Scientist: The target is an auto-transporter adhesin head GIN domain-containing protein from unclassified Flavobacteriales, possibly just one domain of it: MKKIGIIFIGLLMASPLFSQSDVRLSVCGKTTVEISSLDKCRSVEADQDGFKVYGFTVSFETADKKVIKFSLENNEILGDALEAIKKHQPTSIKLSNINLINAGGESVETSDVTIGLK

The starting nanobody, numbered sequentially along its chain, is: QVQLVESGGGLVQAGASLRLSCAASGSLSKYIILLMGWYRQAPGKQRELVAAIFTIDDDTNYADSVKGRFTISRDRAKNMVYLQMNSLKPEDTAVYYCNFILSRGGEQTPSWGQGTQVTVSS

Computed backbone of the complex, before any changes:
């Protein structure tokens, strides 16, 4: 159990940060998508107005238990990341290190998200 | 090293329209612009967000008090942002500030104009 890592003022323990917002992320509005549909829509989206994704890491585990990761500076699963997903056909992907920006220009901390693939 | 200059403010009667423009100059090519926005500050009040446009997809966000009356837009090629203000009310009287959120090397830095006065008389 992580008691801390983060010590806030008289608060001696912090759990892993639950996102400072209730913003949920999806791929094209869904938390499970067909791999073939990524040719048509592959955007990483927030479920609330006034929040936009400017970057993220996408990762998945191959059949032989190796982890493949790509860091992207946009809001879409593009390029080598998309080709690797098509090649390896993972059953899920993880979105992490999400750069989410609100309408006031502030970075918003979010939790990692798992997207099912079928 | 990036300078923003607003223009288009003035004195108008209630119900009139104004169009604000904001031009960027200086070393802008060193940055990625994440967000362009307009803020306003009336005497004795805190600065408040009026409208913003996200450069990733041009989606917009407005304060409730201006929805339906104000429209933010931008010129991508010129790195300019505009605020079309219709159906102006005395309550819109304020200094209006342009704001860009700039990114370089993973760091985000706001850049602000010096402001333009908008005065709406009854």
């Amino acid at each position: 159990m992580k008691k801390i890592g983060i010590i806030f003022i008289g608060l001696l323990m912090a759990s892993p940060l639950f996102s400072q917002s209730d913003v949920r992320l999806s791929v094209c509005g869904k938390t499970t998508v067909e791999i073939s549909s990524l040719d048509k829509c592959r955007s990483v989206e927030a479920d609330q107005d006034g929040f936009k994704v400017y970057g993220f890491t996408v990762s998945f585990e191959t059949a032989d238990k190796k982890v493949i990761k790509f860091s992207l500076e946009n809001n879409e699963i593009l390029g080598d990341a998309l080709e690797a997903i098509k090649k390896h056909q993972p059953t899920s992907i993880k979105l992490s290190n999400i750069n989410l920006i609100n309408a006031g220009g502030e970075s918003v901390e979010t939790s990692d998200v798992t997207i099912g693939l079928k | 090293q990036v300078q923003l200059v607003e223009s288009g403010g003035g004195l108008v009667q209630a119900g009139a329209s104004l169009r604000l423009s904001c031009a960027a100059s200086g070393s802008l090519s060193k940055y990625i612009i994440l967000l362009m926005g307009w803020y306003r500050q009336a005497p004795g009040k805190q600065r408040e967000l009026v409208a913003a446009i996200f450069t990733i997809d041009d989606d917009t966000n407005y304060a409730d008090s201006v929805k339906g009356r104000f429209t933010i837009s931008r010129d991508r090629a010129k790195n300019m942002v505009y605020l079309q203000m219709n159906s102006l009310k005395p309550e819109d009287t304020a200094v209006y500030y342009c704001n860009f959120i700039l990114s370089r090397g993973g760091e985000q830095t706001p850049s602000w104009g010096q402001g333009t006065q908008v005065t709406v008389s009854s």

Colleague: Every structure and effect here is a computed prediction, with no lab measurement behind it.

Scientist: In the binder, Leu34 of CDR1 rests on target Tyr54 and hydrogen-bonds to it through the backbone. In CDR2, Phe54 touches target Gly50, Lys52, Tyr54, Asn102 and Ala103, and Asp59 forms a salt bridge with Lys52. How does p.Leu34Phe/p.Phe54Thr/p.Asp59Thr affect the favourability of binding?

Colleague: It is predicted to fall sharply, and no reliable pose emerges. Losing a broad aromatic contact and a charge pair could each contribute, as could crowding at 34.

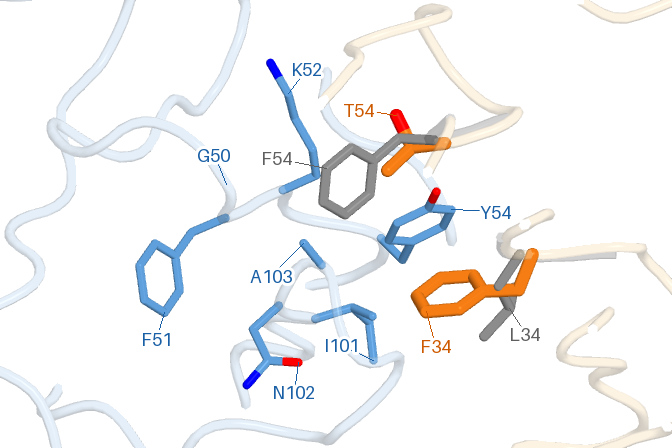
Binder p.Phe54Thr and p.Leu34Phe, laid onto the parent's pose near target Lys52, Tyr54 and Ala103, with old side chains gray, new ones orange and target residues blue. Only one of the repeated predictions is pictured each time, with dashes for its possible hydrogen bonds; only those that persist from model to model count as bonds in the text.

Scientist: Binder Asn61 in CDR2 touches target Ala103, and binder Ile101 in CDR3 touches target Gly105. Gain, loss or no change from p.Asn61His/p.Ile101Val?

Colleague: A predicted gain, so this becomes the parent. His61 keeps Ala103, reaches Gly50 and hydrogen-bonds to target Asp49, while Val101 still meets Gly105. Histidine's longer polar reach is a plausible reason, though neither mutation is tested alone.

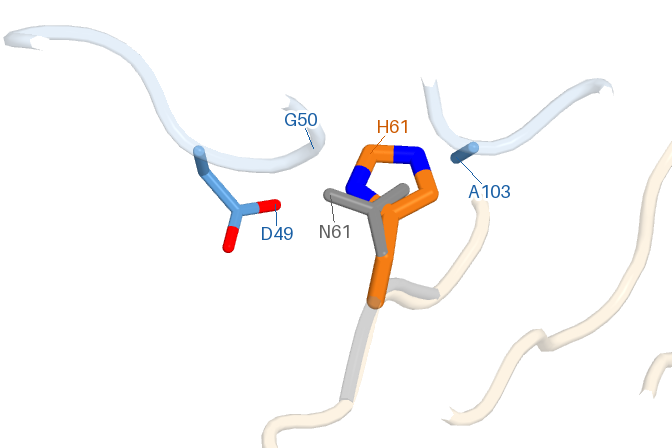
Binder p.Asn61His beside target Asp49, Gly50 and Ala103, with the old binder laid onto the new pose.

Scientist: Binder Ile56 in CDR2 lies against target Lys52, Tyr54 and Asn75, with a backbone hydrogen bond to Tyr54. Leu34 also holds Tyr54, and Asp59 pairs with Lys52. What does p.Leu34Ala/p.Ile56Leu/p.Asp59Asn do to binding?

Colleague: It greatly impairs predicted binding. Ala34 and Leu56 keep the same partners, but Asn59 cannot form the salt bridge, and His61 loses its bond to target Asp49. New hydrogen bonds elsewhere apparently don't compensate.

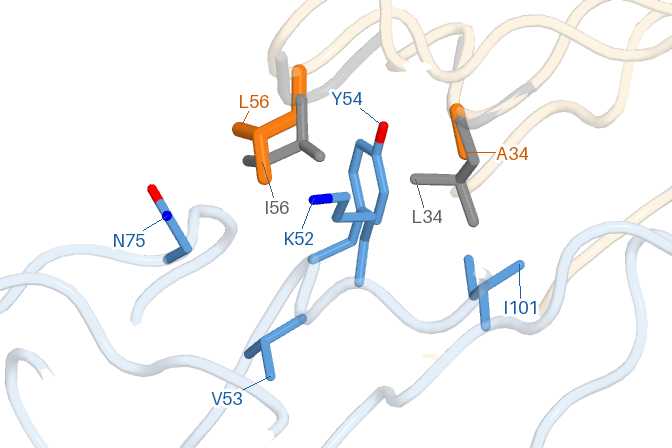
Binder p.Ile56Leu and p.Leu34Ala near target Lys52, Tyr54 and Asn75, with the old binder laid onto the new pose.

Scientist: Binder Gln108 in CDR3 hydrogen-bonds to target Ser107. How does p.Gln108Leu alter the interaction?

Colleague: The modelled interaction is essentially unaltered, and the parent stays. Leu108 only grazes target Ile101, Gly105 and Ser107, while binder Tyr39 gains a bond to the backbone of target Gly104. The glutamine's bond seems dispensable.

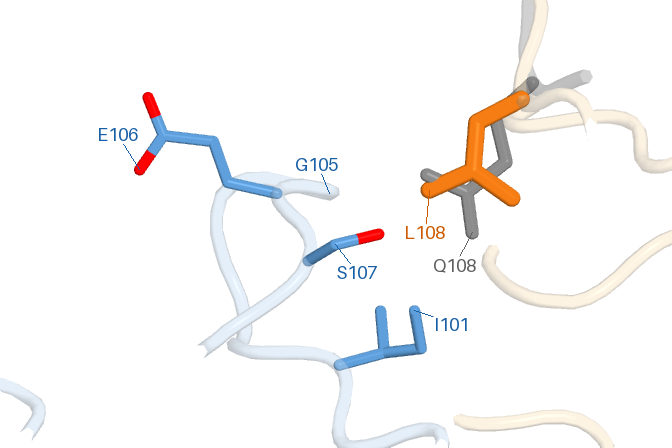
Binder p.Gln108Leu near target Ile101, Gly105 and Ser107.

Scientist: Binder Ala52 in CDR2 just brushes target Ala103, and Ile56 sits against Lys52, Tyr54 and Asn75. Does p.Ala52Asp/p.Ile56Gln bind less or more avidly than the parent?

Colleague: Far less avidly, by prediction, with no trustworthy pose. A charge beside the target's alanine may be hard to accommodate, and glutamine may be a poor substitute for a compact hydrocarbon.

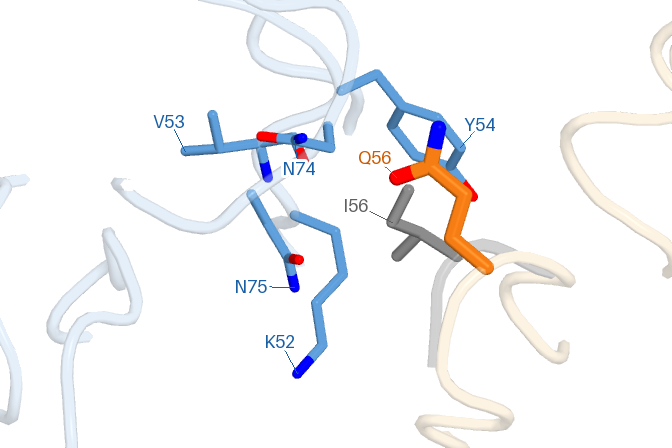
Binder p.Ile56Gln, laid onto the parent's pose near target Lys52, Tyr54 and Asn75.

Scientist: Binder Leu35 in CDR1 touches target Ala103. Asp59 pairs with target Lys52 but also lies near the like-charged Asp49. How does binding respond to p.Leu35Ile/p.Asp59Arg?

Colleague: Its computed favourability drops steeply. Ile35 still touches Ala103, but Arg59 puts positive charge beside Lys52, the pose shifts, and Ile56 loses that lysine. Repulsion is the likely problem, although Ile35 may contribute.

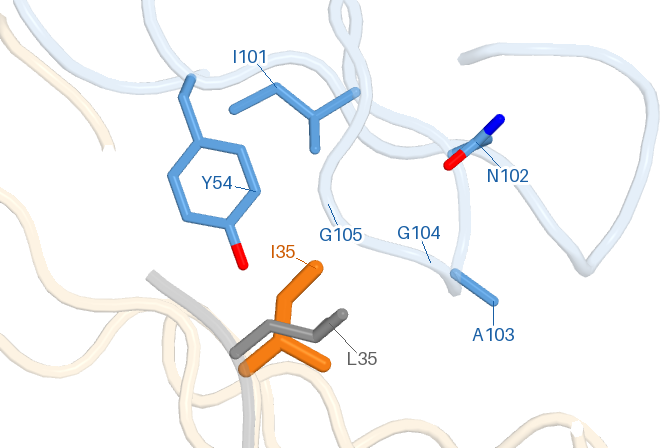
Binder p.Leu35Ile near target Ile101, Ala103 and Gly104.

Scientist: Binder Gly105 in CDR3 has no lasting contact with the target. Gain, loss or no change from p.Gly105Arg?

Colleague: No real change is predicted, so the glycine stays. Arginine finds no steady partner either, which probably explains why its size and charge matter so little.

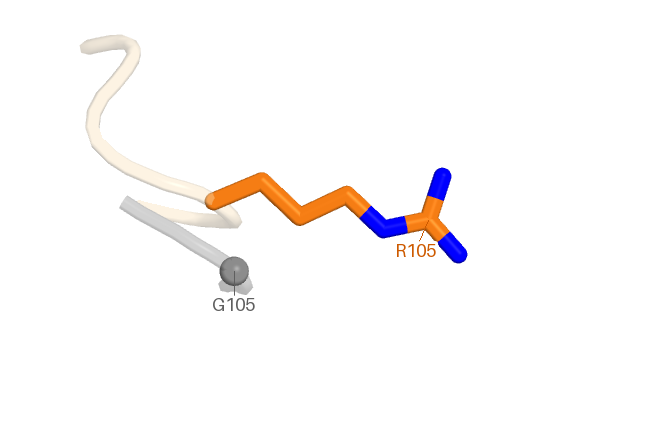
Binder p.Gly105Arg, with no target residue close enough to draw.

Scientist: Binder Leu35 touches target Ala103, His61 bonds to Asp49 while touching Gly50 and Ala103, and Val101 meets Gly105. Explain what p.Leu35Phe/p.His61Arg/p.Val101Ile does.

Colleague: It severely impairs modelled binding. Phe35 contacts target Gly104 and Gly105 instead of Ala103, Arg61 only skims histidine's partners, and the binder's framework Leu49 loses Ala103 too. Ile101 keeps Gly105. The larger side chains may spoil the close fit around Ala103.

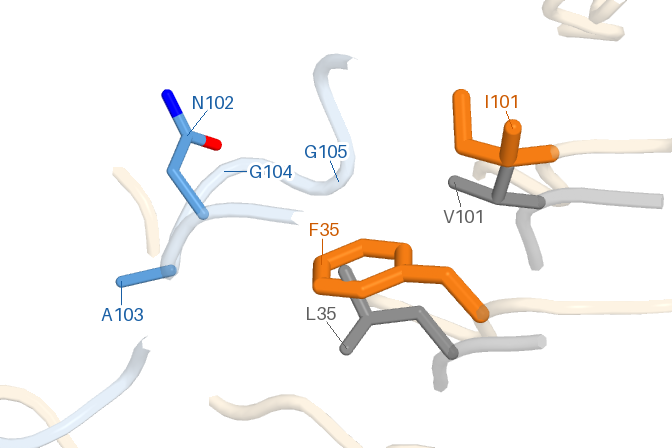
Binder p.Leu35Phe and p.Val101Ile beside target Asn102, Ala103, Gly104 and Gly105.

Scientist: Binder Leu34 has its packing and backbone hydrogen bond with target Tyr54. How does p.Leu34Pro alter the interaction?

Colleague: The predicted interaction is enhanced, making this the parent. Pro34 loses the hydrogen bond but touches both Tyr54 and target Ile101. Binder Leu35 also reaches that isoleucine, Ile32 meets target Glu73, and Tyr39 bonds to the Gly104 backbone. Thr55 and Ile56 give up some hold on Tyr54, so the added packing may outweigh those losses.

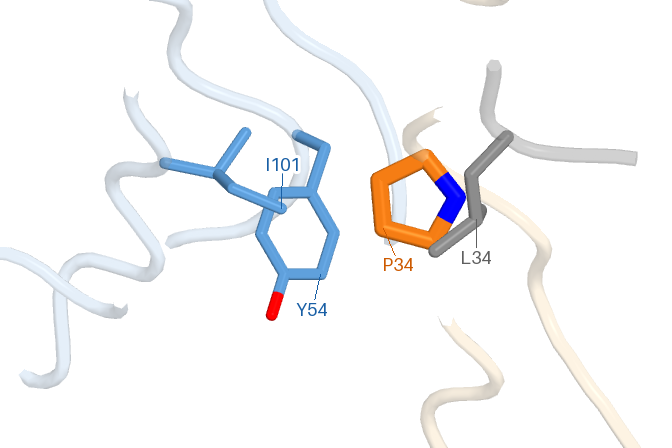
Binder p.Leu34Pro beside target Tyr54 and Ile101.

Scientist: In this parent, binder Leu35 touches target Ile101 and Ala103, His61 touches Ala103, and Val101 touches target Ile101. Is p.Leu35Gly/p.His61Asn/p.Val101Ile a less or more avid binder?

Colleague: Much less avid, in the prediction. Asn61 keeps Ala103 and the binder's Ile101 adds target Gly105, but Gly35 scarcely reaches target Ile101 and leaves Ala103. Removing leucine probably leaves a hydrophobic gap, though the other mutations also undo an earlier gain.

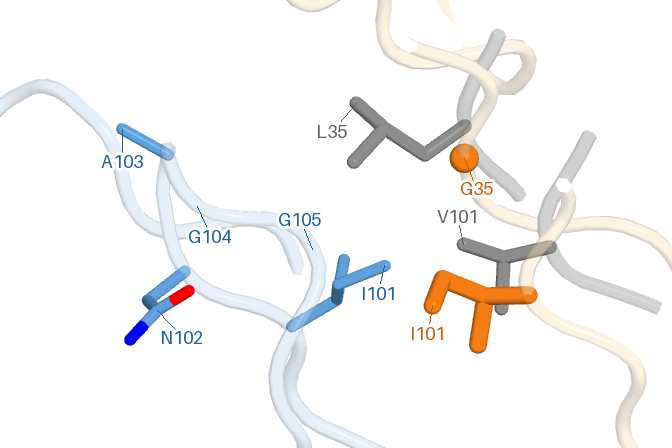
Binder p.Leu35Gly and p.Val101Ile near target Ile101, Ala103 and Gly105.

Scientist: Binder Ile32 in CDR1 leans on target Glu73. How is the favourability of binding affected by p.Ile32Arg?

Colleague: It is predicted to stay about level, so Ile32 remains. Arg32 touches target Tyr54 and Glu73 and hydrogen-bonds to their backbones, while binder Ser103 loses Tyr54. The added bonds bring no clear benefit here, and the contacts don't show why.

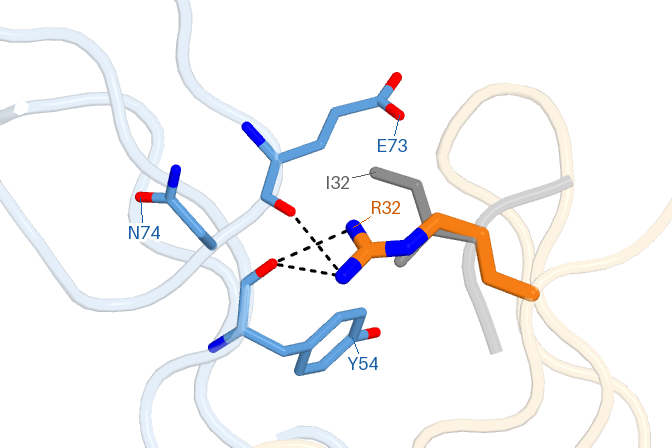
Binder p.Ile32Arg beside target Tyr54, Glu73 and Asn74.

Scientist: Binder Ile32 touches target Glu73, Asp57 in CDR2 forms a salt bridge with Lys52, and Gly106 in CDR3 grazes Asn99. Gain, loss or no change from p.Ile32Met/p.Asp57Pro/p.Gly106Pro?

Colleague: A large predicted loss. Met32 adds target Tyr54, but Pro57 only brushes Asn75, Pro106 has no steady partner, and Ile56 leaves Lys52. Releasing the lysine is a likely cost, and the prolines may also distort their loops.

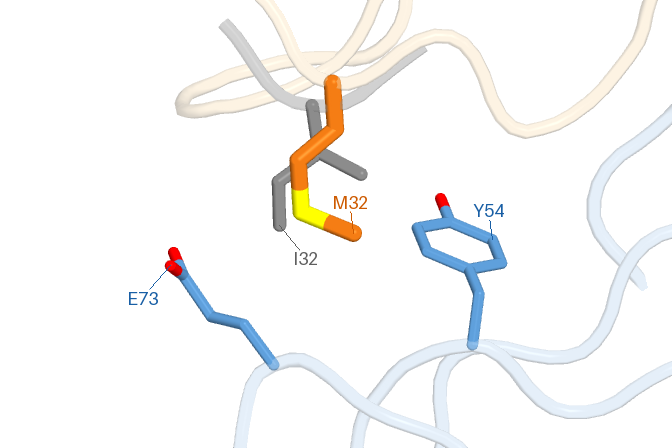
Binder p.Ile32Met beside target Tyr54 and Glu73.

Scientist: Binder Asp59 lies against target Lys52 and forms a salt bridge with it. What does p.Asp59Asn do by itself?

Colleague: It leaves predicted binding about unchanged, and the parent stays. Asn59 keeps the contact without the charge pair, perhaps tolerably because Asp57 still pairs with Lys52. That weakens the case for blaming Asn59 in the earlier triple variant, although its parent was different.

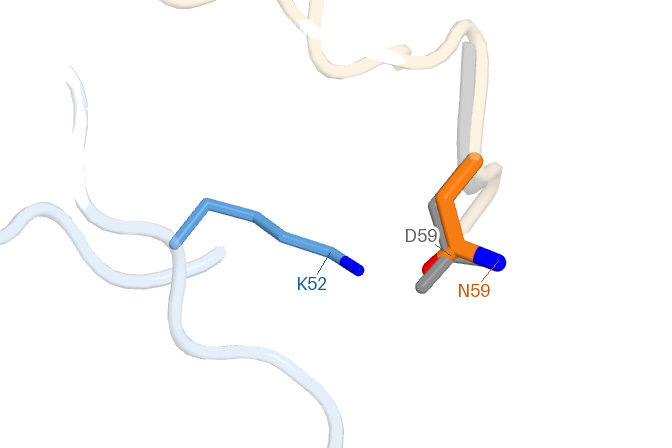
Binder p.Asp59Asn beside target Lys52.

Scientist: Binder Ile56 touches target Lys52, Asn74 and Asn75, while Asp57 and Asp59 both pair with Lys52. State how p.Ile56Leu/p.Asp57Thr/p.Asp59Gly alters the interaction.

Colleague: The modelled interaction is greatly diminished, and the binder sits differently. Leu56 keeps only Asn74, Thr57 grazes target Leu78, and Gly59 has no lasting contact. Removing both carboxylates probably leaves too little to anchor this loop at Lys52.

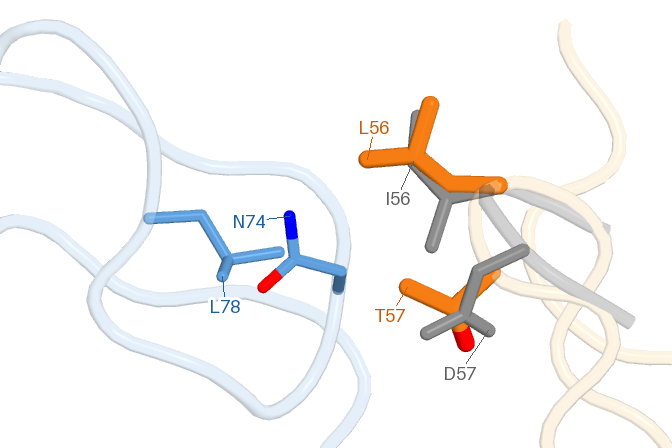
Binder p.Ile56Leu and p.Asp57Thr near target Asn74 and Leu78, with the old binder laid onto the new pose.

Scientist: In CDR1, binder Ile32 touches target Glu73, Pro34 touches target Tyr54 and Ile101, and Met36 has no steady target contact. Does p.Ile32Arg/p.Pro34Leu/p.Met36Val bind less or more avidly?

Colleague: More avidly, by prediction, and it becomes the parent. Arg32 bonds to the backbones of Tyr54 and Glu73. Leu34 regains its backbone bond to Tyr54 while keeping target Ile101, and binder Phe54 and Thr55 re-engage the tyrosine. Val36 stays clear of the target. Since Arg32 alone was neutral and proline previously beat leucine, the combination seems to matter, perhaps with Val36 acting indirectly.

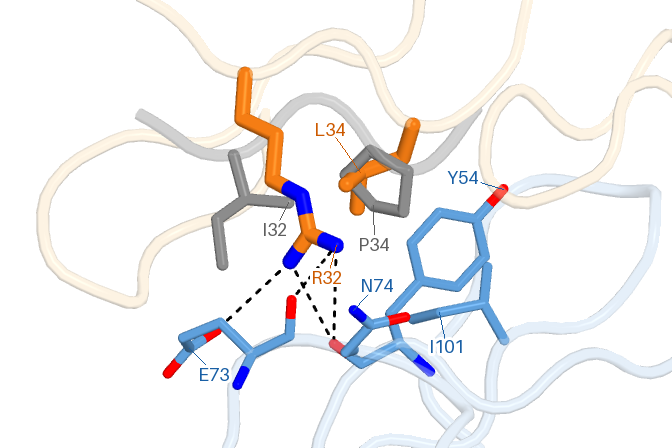
Binder p.Ile32Arg and p.Pro34Leu near target Tyr54, Glu73 and Ile101.

Scientist: Binder Phe54 spans target Gly50, Lys52, Tyr54, Asn102 and Ala103. What happens to the favourability of binding with p.Phe54Met?

Colleague: It goes down in the prediction. Met54 keeps most partners but trades Tyr54 for target Ile101, and His61 loses its bond to Asp49. A flat, rigid ring probably fills this site better than a flexible chain.

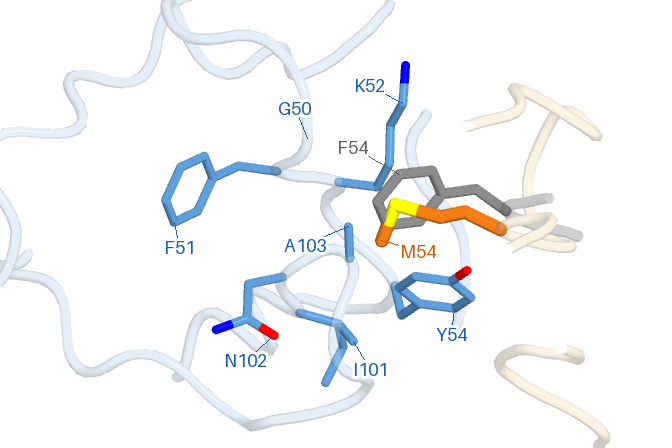
Binder p.Phe54Met among target Gly50, Lys52, Tyr54, Ile101, Asn102 and Ala103.

Scientist: Binder Leu34 touches target Tyr54 and Ile101, and Ile56 touches Lys52, Tyr54, Asn74 and Asn75. Both make backbone bonds to Tyr54. Gain, loss or no change from p.Leu34Val/p.Ile56Thr?

Colleague: A large computed loss. Val34 keeps its packing partners, Thr56 keeps only Tyr54, and their backbone bonds disappear along with Thr55's. The shorter side chains may seat the loops differently, showing how side-chain mutations can cost backbone bonds.

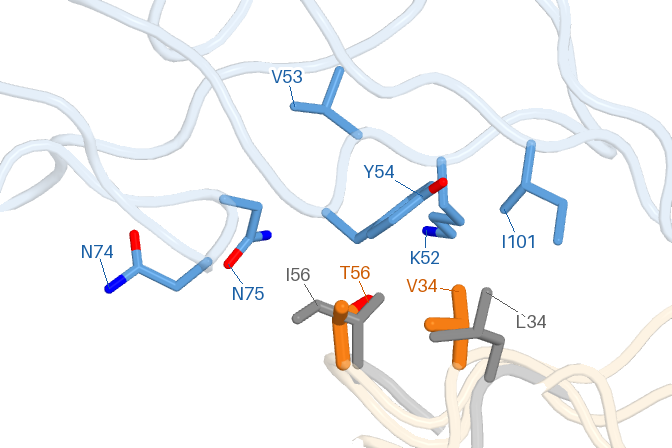
Binder p.Ile56Thr and p.Leu34Val near target Lys52, Tyr54, Asn75 and Ile101.

Scientist: Binder Leu34, Phe54 and Ile56 all touch target Tyr54, and the latter pair also touch Lys52. What does p.Leu34Phe/p.Phe54Tyr/p.Ile56Val do?

Colleague: It strongly impairs predicted binding, and no dependable pose is found. Extra bulk at 34, a hydroxyl at 54 or a shorter side chain at 56 could each upset the fit.

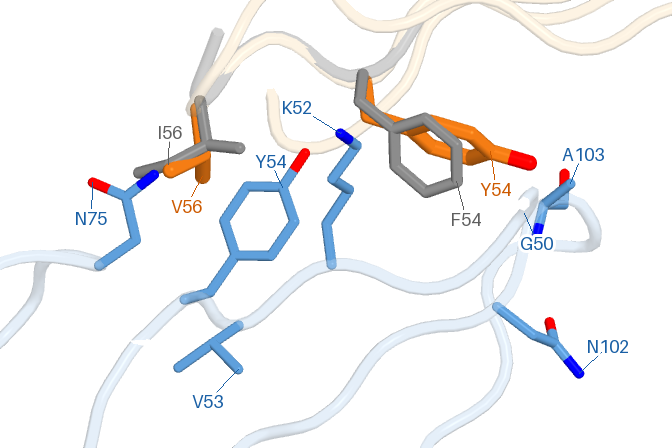
Binder p.Phe54Tyr and p.Ile56Val, laid onto the parent's pose near target Lys52, Tyr54 and Ala103.

Scientist: Which design comes out best overall?

Colleague: The one carrying p.Ile32Arg/p.Met36Val/p.Asn61His/p.Ile101Val relative to the start. It is predicted to bind far better, with a confidently modelled interface: QVQLVESGGGLVQAGASLRLSCAASGSLSKYRILLVGWYRQAPGKQRELVAAIFTIDDDTHYADSVKGRFTISRDRAKNMVYLQMNSLKPEDTAVYYCNFVLSRGGEQTPSWGQGTQVTVSS

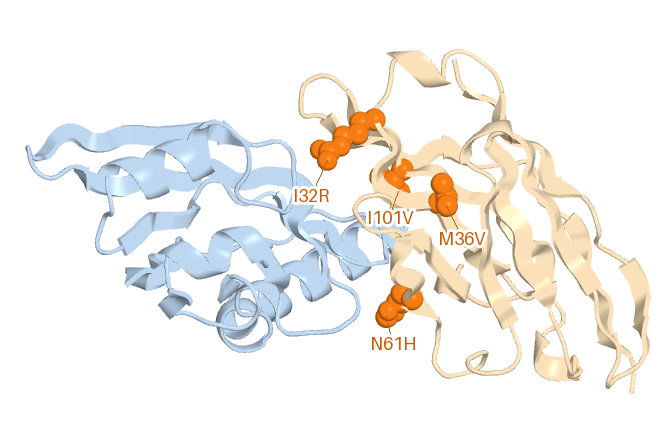
The final complex, with the target pale blue, the binder pale orange and side chains that differ from the start as orange spheres.

Scientist: What does this target want from a binder?

Colleague: The predictions favor a close fit around target Tyr54, Lys52 and Ala103. For Tyr54, that means backbone hydrogen bonds from binder Leu34, Thr55 and Ile56, with aromatic Phe54 alongside. Proline can also serve at 34, but the best design has leucine there, with Arg32 bonding to the target backbone and Val36 nearby.

Lys52 favors a negative partner. Binder Asp57 and Asp59 supply it, and neutral asparagine is tolerated at 59 with Asp57 present. Ala103 is met by hydrophobic Leu35 and Leu49, and by His61, which also reaches target Asp49. Binder positions 105 and 108 look more forgiving.

The predictions argue against methionine at binder 54, positive charge beside Lys52, and removing both aspartates. Every variant replacing Leu35 or Ile56 fares much worse, so those are best kept, though neither is ever changed alone.